Designing a minibinder against Bacillota YbeY

The site on the Bacillota endoribonuclease YbeY posed a problem of mixed chemistry: a binder had to cover nonpolar side chains on a helix, neighbouring strands and a proline-rich loop while accommodating the many acidic groups among them.

Target sequence: MQVLWTDAQDRFPLPPHLPELMVELATQVAARLSLDKDTELSLAFVDDEEIQRLNLAFRGKDAPTDVLSFANADEDDLPTPPGAPKLLGDIVISLERAHAQAALFGHSLEREVAFLLVHGLLHLAGYDHDVDNSGEMHELTESILSEAGWRR

Starting binder, 81 residues: SEEAEYILEGLRKLAKRVKEEEEKEVTEEMIEIVERYLRGEISREEFKRLIRRVLEEHPDEVKVMAIRGGWVMRALEEIIR

The two are predicted to dock like this:
């Protein structure tokens, strides 16, 4: 899997090591979920204002959230140049909300972002259609994080 | 051109993804400009100028589209560089 990431906000410093840790985690989790290795993931870090715009523009919901996932399989495929990897989808994380949630729950920022990333990957893999409640999704997310060496 | 045909197909699909009228109208404006270029109605220089103008006039909508646009938006930005 290729992960293309961008920092599309300027309110909170993005820790210099965090994007590479998330690329490593996404690669491990994609393999764990048996996702096609010849795919690209788009990972964006935004603030609450921008994630609210995305939520409204693409989901019709005028509200901030901590993570959005847009599975390419749920929409018409965007074209790619010959030889480019197929798009898996987009994961958008509000760094602003992740920071607030990390403080509230007593986690590091890195642990909170890792949780949101794995949760988003499960949505892209279709697990929200395969599990019958949010508690099972949360437990699966925590289990996968633990397997990848992300404790607490 | 082959590149402009990929961009047009991508913009049409991206327009279908958008729920909000403002982002849809911006995307449809870009579609019209690419169509005119492919039909030979405008030069490459006029095509670049018109696309740059759309991107400059709609910064919030363009940022949203850039995050969701994948290769399509990257290719468009490269053409107008």
């Amino acid at each position: 899997m290729q992960v293309l990431w961008t920092d599309a906000q300027d309110r909170f410093p993005l820790p210099p090591h965090l994007p590479e840790l998330m690329v490593e985690l996404a690669t491990q989790v994609a393999a764990r979920l048996s996702l096609d290795k010849d795919t690209e993931l788009s990972l964006a870090f935004v603030d609450d204002e921008e994630i609210q715009r995305l939520n409204l523009a693409f989901r019709g919901k005028d509200a901030p959230t901590d993570v959005l996932s847009f599975a390419n399989a749920d929409e018409d495929d965007l074209p790619t140049p010959p030889g480019a990897p197929k798009l898996l989808g987009d994961i958008v994380i509000s760094l602003e909300r992740a920071h607030a949630q990390a403080a509230l729950f007593g986690h590091s920022l890195e642990r909170e972002v890792a949780f949101l990333l794995v949760h988003g990957l499960l949505h892209l893999a279709g697990y929200d259609h395969d599990v019958d409640n949010s508690g099972e999704m949360h437990e699966l997310t925590e289990s996968i994080l633990s397997e990848a060496g992300w404790r607490r | 051109s082959e590149e402009a045909e990929y961009i047009l197909e991508g913009l049409r699909k991206l327009a279908k993804r958008v729920k909000e009228e403002e982002e849809k109208e911006v995307t449809e404006e870009m579609i019209e400009i690419v169509e005119r270029y492919l039909r030979g109605e405008i030069s490459r220089e006029e095509f670049k100028r018109l696309i740059r103008r759309v991107l400059e006039e709609h910064p919030d909508e363009v940022k949203v589209m850039a995050i969701r646009g994948g290769w399509v938006m990257r290719a468009l930005e490269e053409i107008i560089r």

All structures and binding outcomes described here were computed, not measured. Each candidate added paired mutations to the incumbent, the best design so far, and was compared with it. Mutations always refer to the binder.

The first candidate combined E3M, at a helix 1 position without steady target contact, with W71R in helix 4, where tryptophan lay against target Thr80 and Pro81. It ranked better and became the incumbent. Met3 remained uninvolved, while Arg71 kept Pro81, hydrogen-bonded to the Pro85 backbone and replaced binder Arg74 in a salt bridge with target Glu40. These polar anchors probably explained the gain.

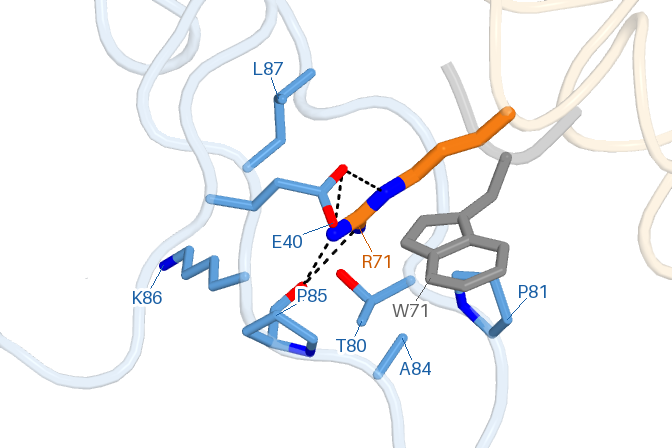
W71R near target Glu40, Pro81 and Pro85, with the old side chain gray, the new one orange and target residues blue. The close-ups each come from a single predicted structure, whose polar contacts are dashed; the text follows the consensus of the predictions, so the two can differ.

L14P and K19D changed a helix 1 leucine touching target Phe58 and a loop lysine that contacted Phe58 and Arg59 and shared a backbone hydrogen bond with Ala57. The modelled interaction became much weaker. Pro14 lost contact, and Asp19 only rested against Ala57, whose hydrogen bond passed to binder Val18. Proline may also have distorted the helix.

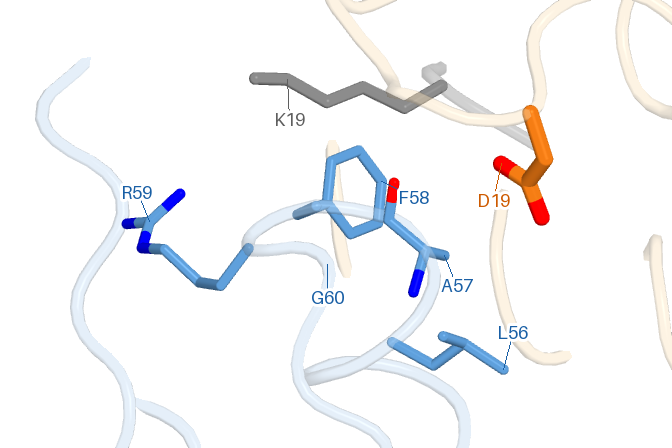
K19D beside target Ala57, Phe58 and Arg59.

E23P altered a helix 2 contact with target Ala57, and I67F a helix 4 contact with Glu50 and Leu54. The pair ranked worse. Pro23 only grazed target Arg53. Phe67 additionally reached Ala8, Ala44 and Val46, but binder Asp60 lost its salt bridge to Arg53, so the larger ring may have displaced its neighbours.

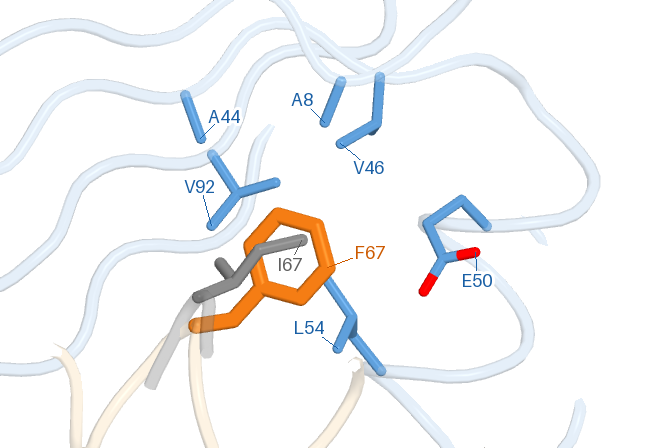
I67F among target Ala8, Ala44, Val46, Glu50 and Leu54.

R17W came with R68K. In helix 1, Arg17 touched target Phe58, Leu78, Asn72 and Asp76 and paired with Glu75; in helix 4, Arg68 lay on Phe58 and Phe70 and paired with Glu75 and Asp90. The changes were expected to hurt. Both replacements preserved the nonpolar packing but neither formed salt bridges, plausibly leaving the acidic patch undercompensated.

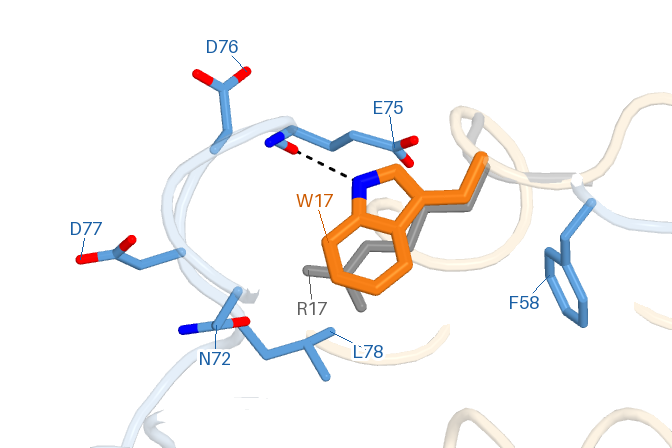
R17W near target Phe58, Glu75 and Leu78.

L14V shortened a contact with target Phe58, while R68E reversed the charge facing Glu75 and Asp90. This candidate ranked far worse, with no reliable binding mode. Repulsion between carboxylates was a likely contributor.

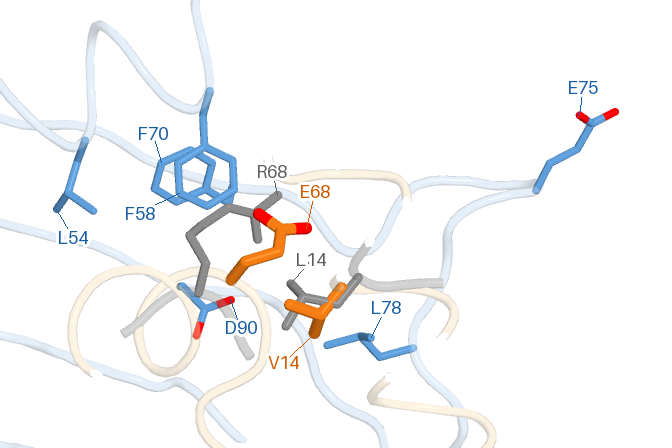
R68E and L14V around target Phe58, Glu75 and Asp90.

E20D changed a loop residue resting on target Leu56 and Ala57, and I67K the isoleucine against Glu50 and Leu54. The modelled interaction weakened sharply. Asp20 retained only Ala57. Lys67 paired with Glu50, but binder Lys63 lost target Ala8, and charge probably suited the nonpolar surroundings of Ala44 and Leu54 poorly.

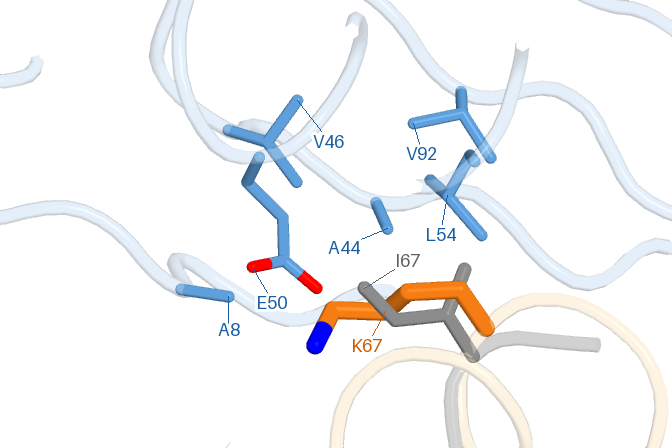
I67K near target Ala44, Glu50 and Leu54.

V18L enlarged a loop contact with target Phe58, and R71A removed the side chain bridging to Glu40. Together they were expected to hurt greatly. No dependable pose emerged, consistent with a lost anchor, although leucine could have contributed.

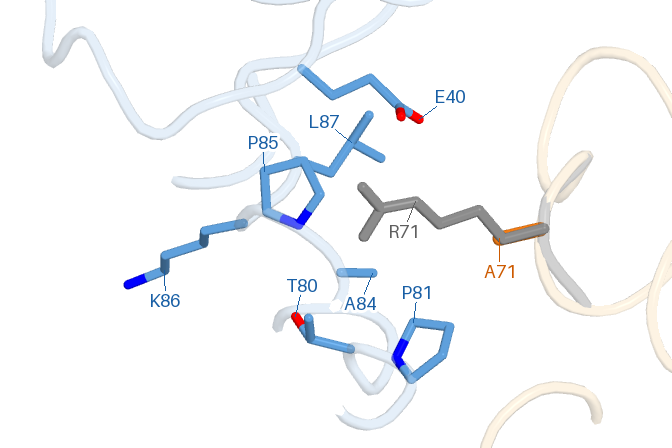
R71A laid onto the incumbent's pose, near target Glu40, Pro81 and Pro85.

E23D shortened the residue beside target Ala57, while K63R replaced a helix 4 lysine that touched Glu50 and hydrogen-bonded to the Ala8 backbone. The ranking was essentially unchanged, and the incumbent stayed. Asp23 scarcely reached Ala57. Arg63 gained a salt bridge with Glu50 but lost Ala8 and approached the positive Arg53, effects that may have cancelled.

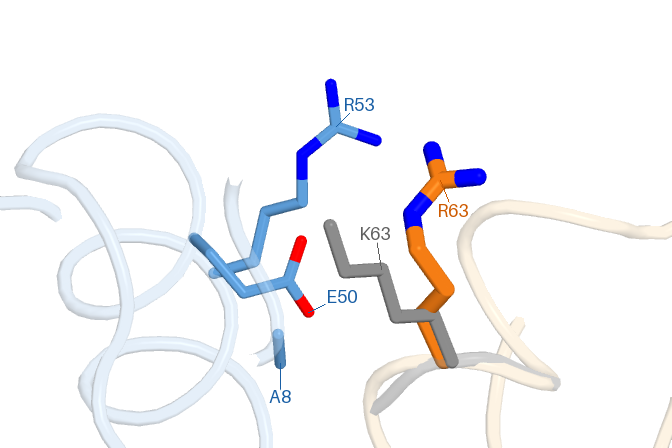
K63R with target Ala8, Glu50 and Arg53.

I67Q introduced an amide at the contact with target Leu54, and R71K substituted lysine for the arginine linking Glu40 and Pro85. The candidate ranked far worse and could not be placed with confidence. Either position 67 needed nonpolar character, or lysine could not reproduce arginine's hydrogen bonding, or both.

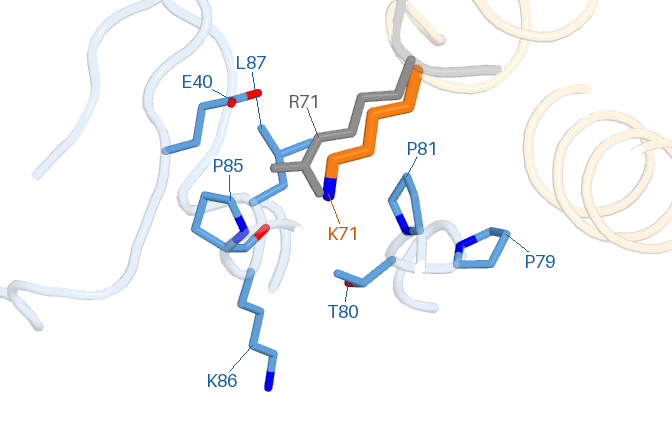
R71K laid onto the incumbent's pose, near target Glu40 and Pro85.

Y6F removed the hydroxyl from a helix 1 ring lying on target Pro79 and Pro81, and R17K changed the arginine spanning Phe58 and the acidic loop. The modelled interaction grew stronger, and both mutations were carried forward. Phe6 added Thr80, while Lys17 kept Phe58, Leu78 and the Asp76 backbone but released Asn72 and Glu75. Closer ring packing may have helped, though neither change was tested alone.

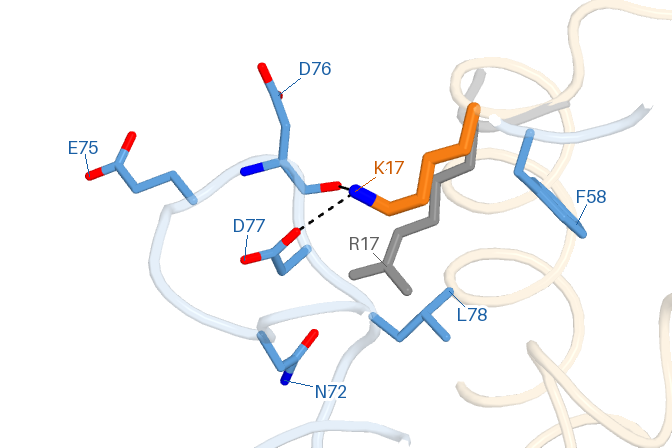
R17K near target Phe58, Glu75, Asp76 and Leu78.

K19N and K63V replaced the lysines hydrogen-bonded to the backbones of target Ala57 and Ala8, respectively. A large drop in ranking followed. The binder shifted, Asn19 lost steady contact, Val63 met Ala44 instead, and binder Phe6 left Pro79 and Thr80. The lysines had apparently helped position the binder.

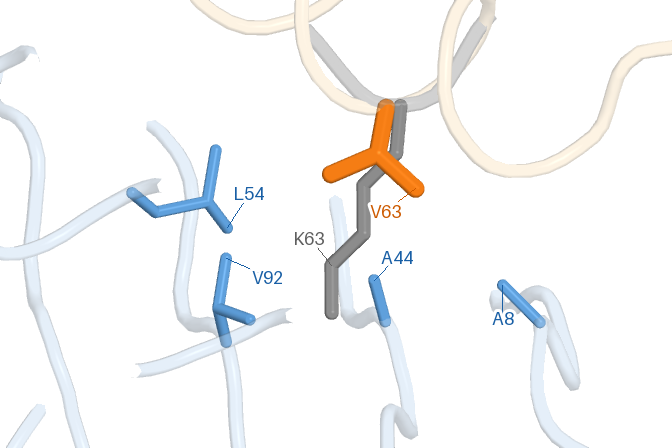
K63V near target Ala8 and Ala44, with the old binder laid onto the new pose.

I7V trimmed a helix 1 residue with no steady target contact, and E20S shortened the glutamate on target Leu56 and Ala57. The pair was expected to help and entered the incumbent. Val7 stayed off the target, while Ser20 kept Leu56 and formed a backbone hydrogen bond with Ala57, perhaps because a small, neutral residue let the loop settle. Elsewhere, binder Lys63 gained a salt bridge to Glu50 and Arg68 lost its bridge to Asp90.

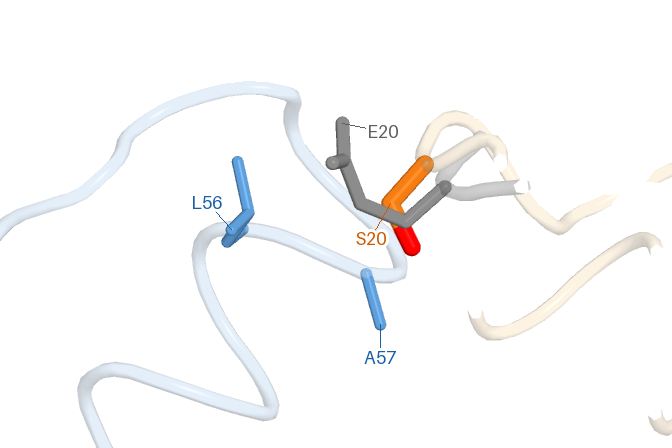
E20S beside target Leu56 and Ala57.

D60Q neutralised the helix 4 partner of target Arg53, and R68M the arginine on Phe58 and Phe70. The modelled interaction was far weaker. Both kept their packing, but Gln60 could not form the salt bridge and Met68 lay uncharged against Asp90, suggesting that charge mattered at one or both sites.

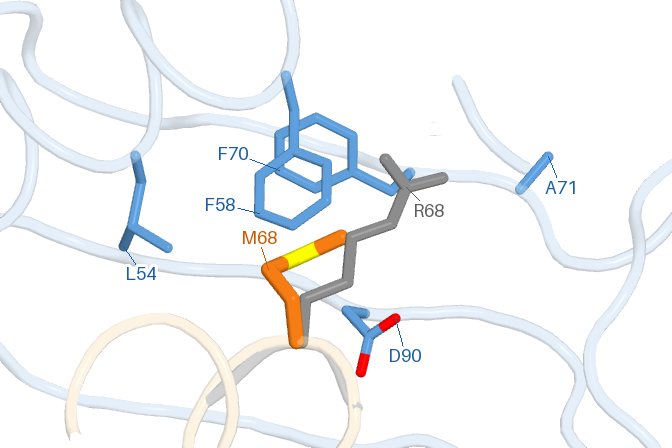
R68M with target Phe58, Phe70 and Asp90.

K19L and R71M put nonpolar side chains in place of the lysine along target Ala57 to Gly60 and the arginine contacting Glu40, Pro81, Pro85 and Leu87. This ranked far worse, without a credible pose. Methionine offered length but could not pair with Glu40, one likely cause.

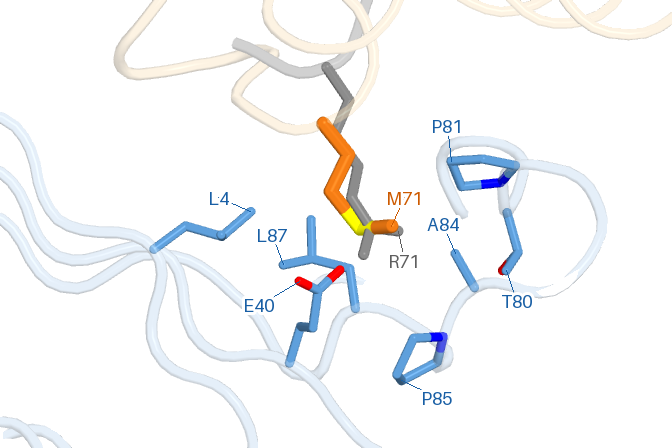
R71M near target Glu40, Pro85 and Leu87.

K17R reverted the lysine, which by then also paired with target Asp77, and V18L enlarged the valine on Phe58. The combination was expected to hurt badly. Arg17 recovered Asn72 and Glu75, but binder residues 14, 17 and 18 all lost Phe58. Since earlier incumbents had accommodated Arg17, leucine was the likelier culprit.

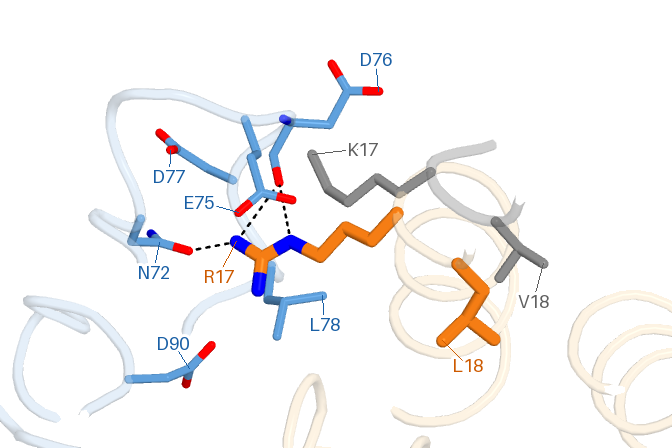
K17R and V18L near target Asn72, Glu75 and Leu78, with the old binder laid onto the new pose.

L14T and K17Q changed residues that each touched target Phe58 and Leu78, the lysine also engaging Asp76 and Asp77. The modelled interaction weakened. Thr14 made no steady contact and Gln17 kept only Phe58, presumably reflecting lost nonpolar reach and lost charge.

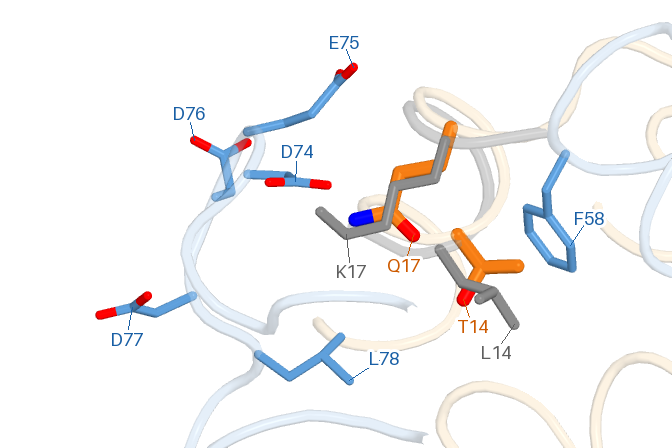
K17Q and L14T near target Phe58, Asp77 and Leu78.

F6G removed the ring covering target Pro79 to Pro81, and R71L replaced the partner of Glu40. The candidate ranked far worse, and its placement was uncertain. Both changes probably loosened the hold on the proline-rich loop.

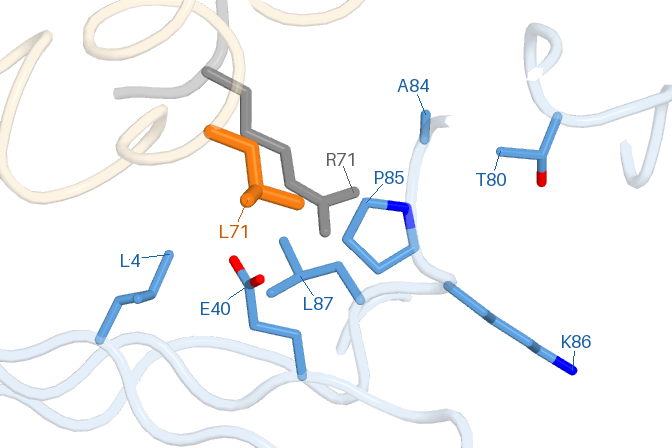
R71L near target Glu40, Pro85 and Leu87.

E2D and E23D shortened glutamates that brushed target Pro82 and rested on Ala57, respectively. They were expected to make little difference and were not retained. Asp2 had no steady contact and Asp23 kept Ala57, consistent with peripheral roles.

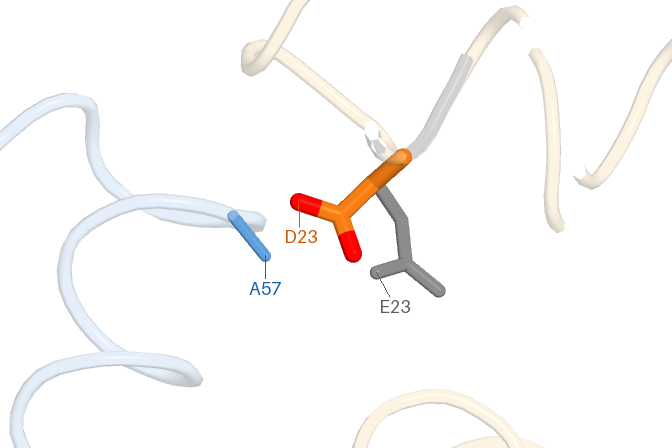
E23D beside target Ala57.

The best design carried E3M, Y6F, I7V, R17K, E20S and W71R. It ranked far better than the start, with a confidently predicted interface.

Final sequence: SEMAEFVLEGLRKLAKKVKSEEEKEVTEEMIEIVERYLRGEISREEFKRLIRRVLEEHPDEVKVMAIRGGRVMRALEEIIR

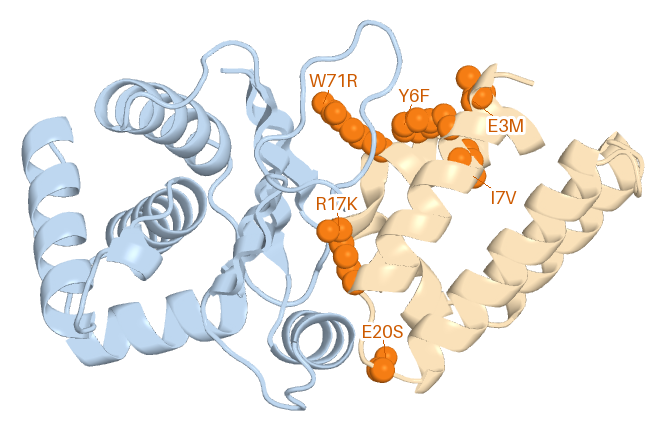
The final complex, with the target pale blue, the binder pale orange and side chains differing from the start as orange spheres.

Although paired mutations left individual contributions uncertain, the predictions favored nonpolar packing bordered by matched charges. Binder Leu14, Val18 and the aliphatic parts of Lys17 and Arg68 covered target Phe58, Ile67 sat on Leu54, and Phe6 lay along the proline-rich loop. Among charges, they favored Arg71 at target Glu40, Lys17 at the acidic loop, Lys63 or Arg63 at Glu50, and Asp60 at Arg53. Lys19 and a small Ser20 supported backbone hydrogen bonding to Ala57. The predictions argued against replacing Arg71, Arg68 or Lys19, shrinking Leu14, enlarging Val18, putting polar or aromatic side chains at position 67, and introducing helical prolines.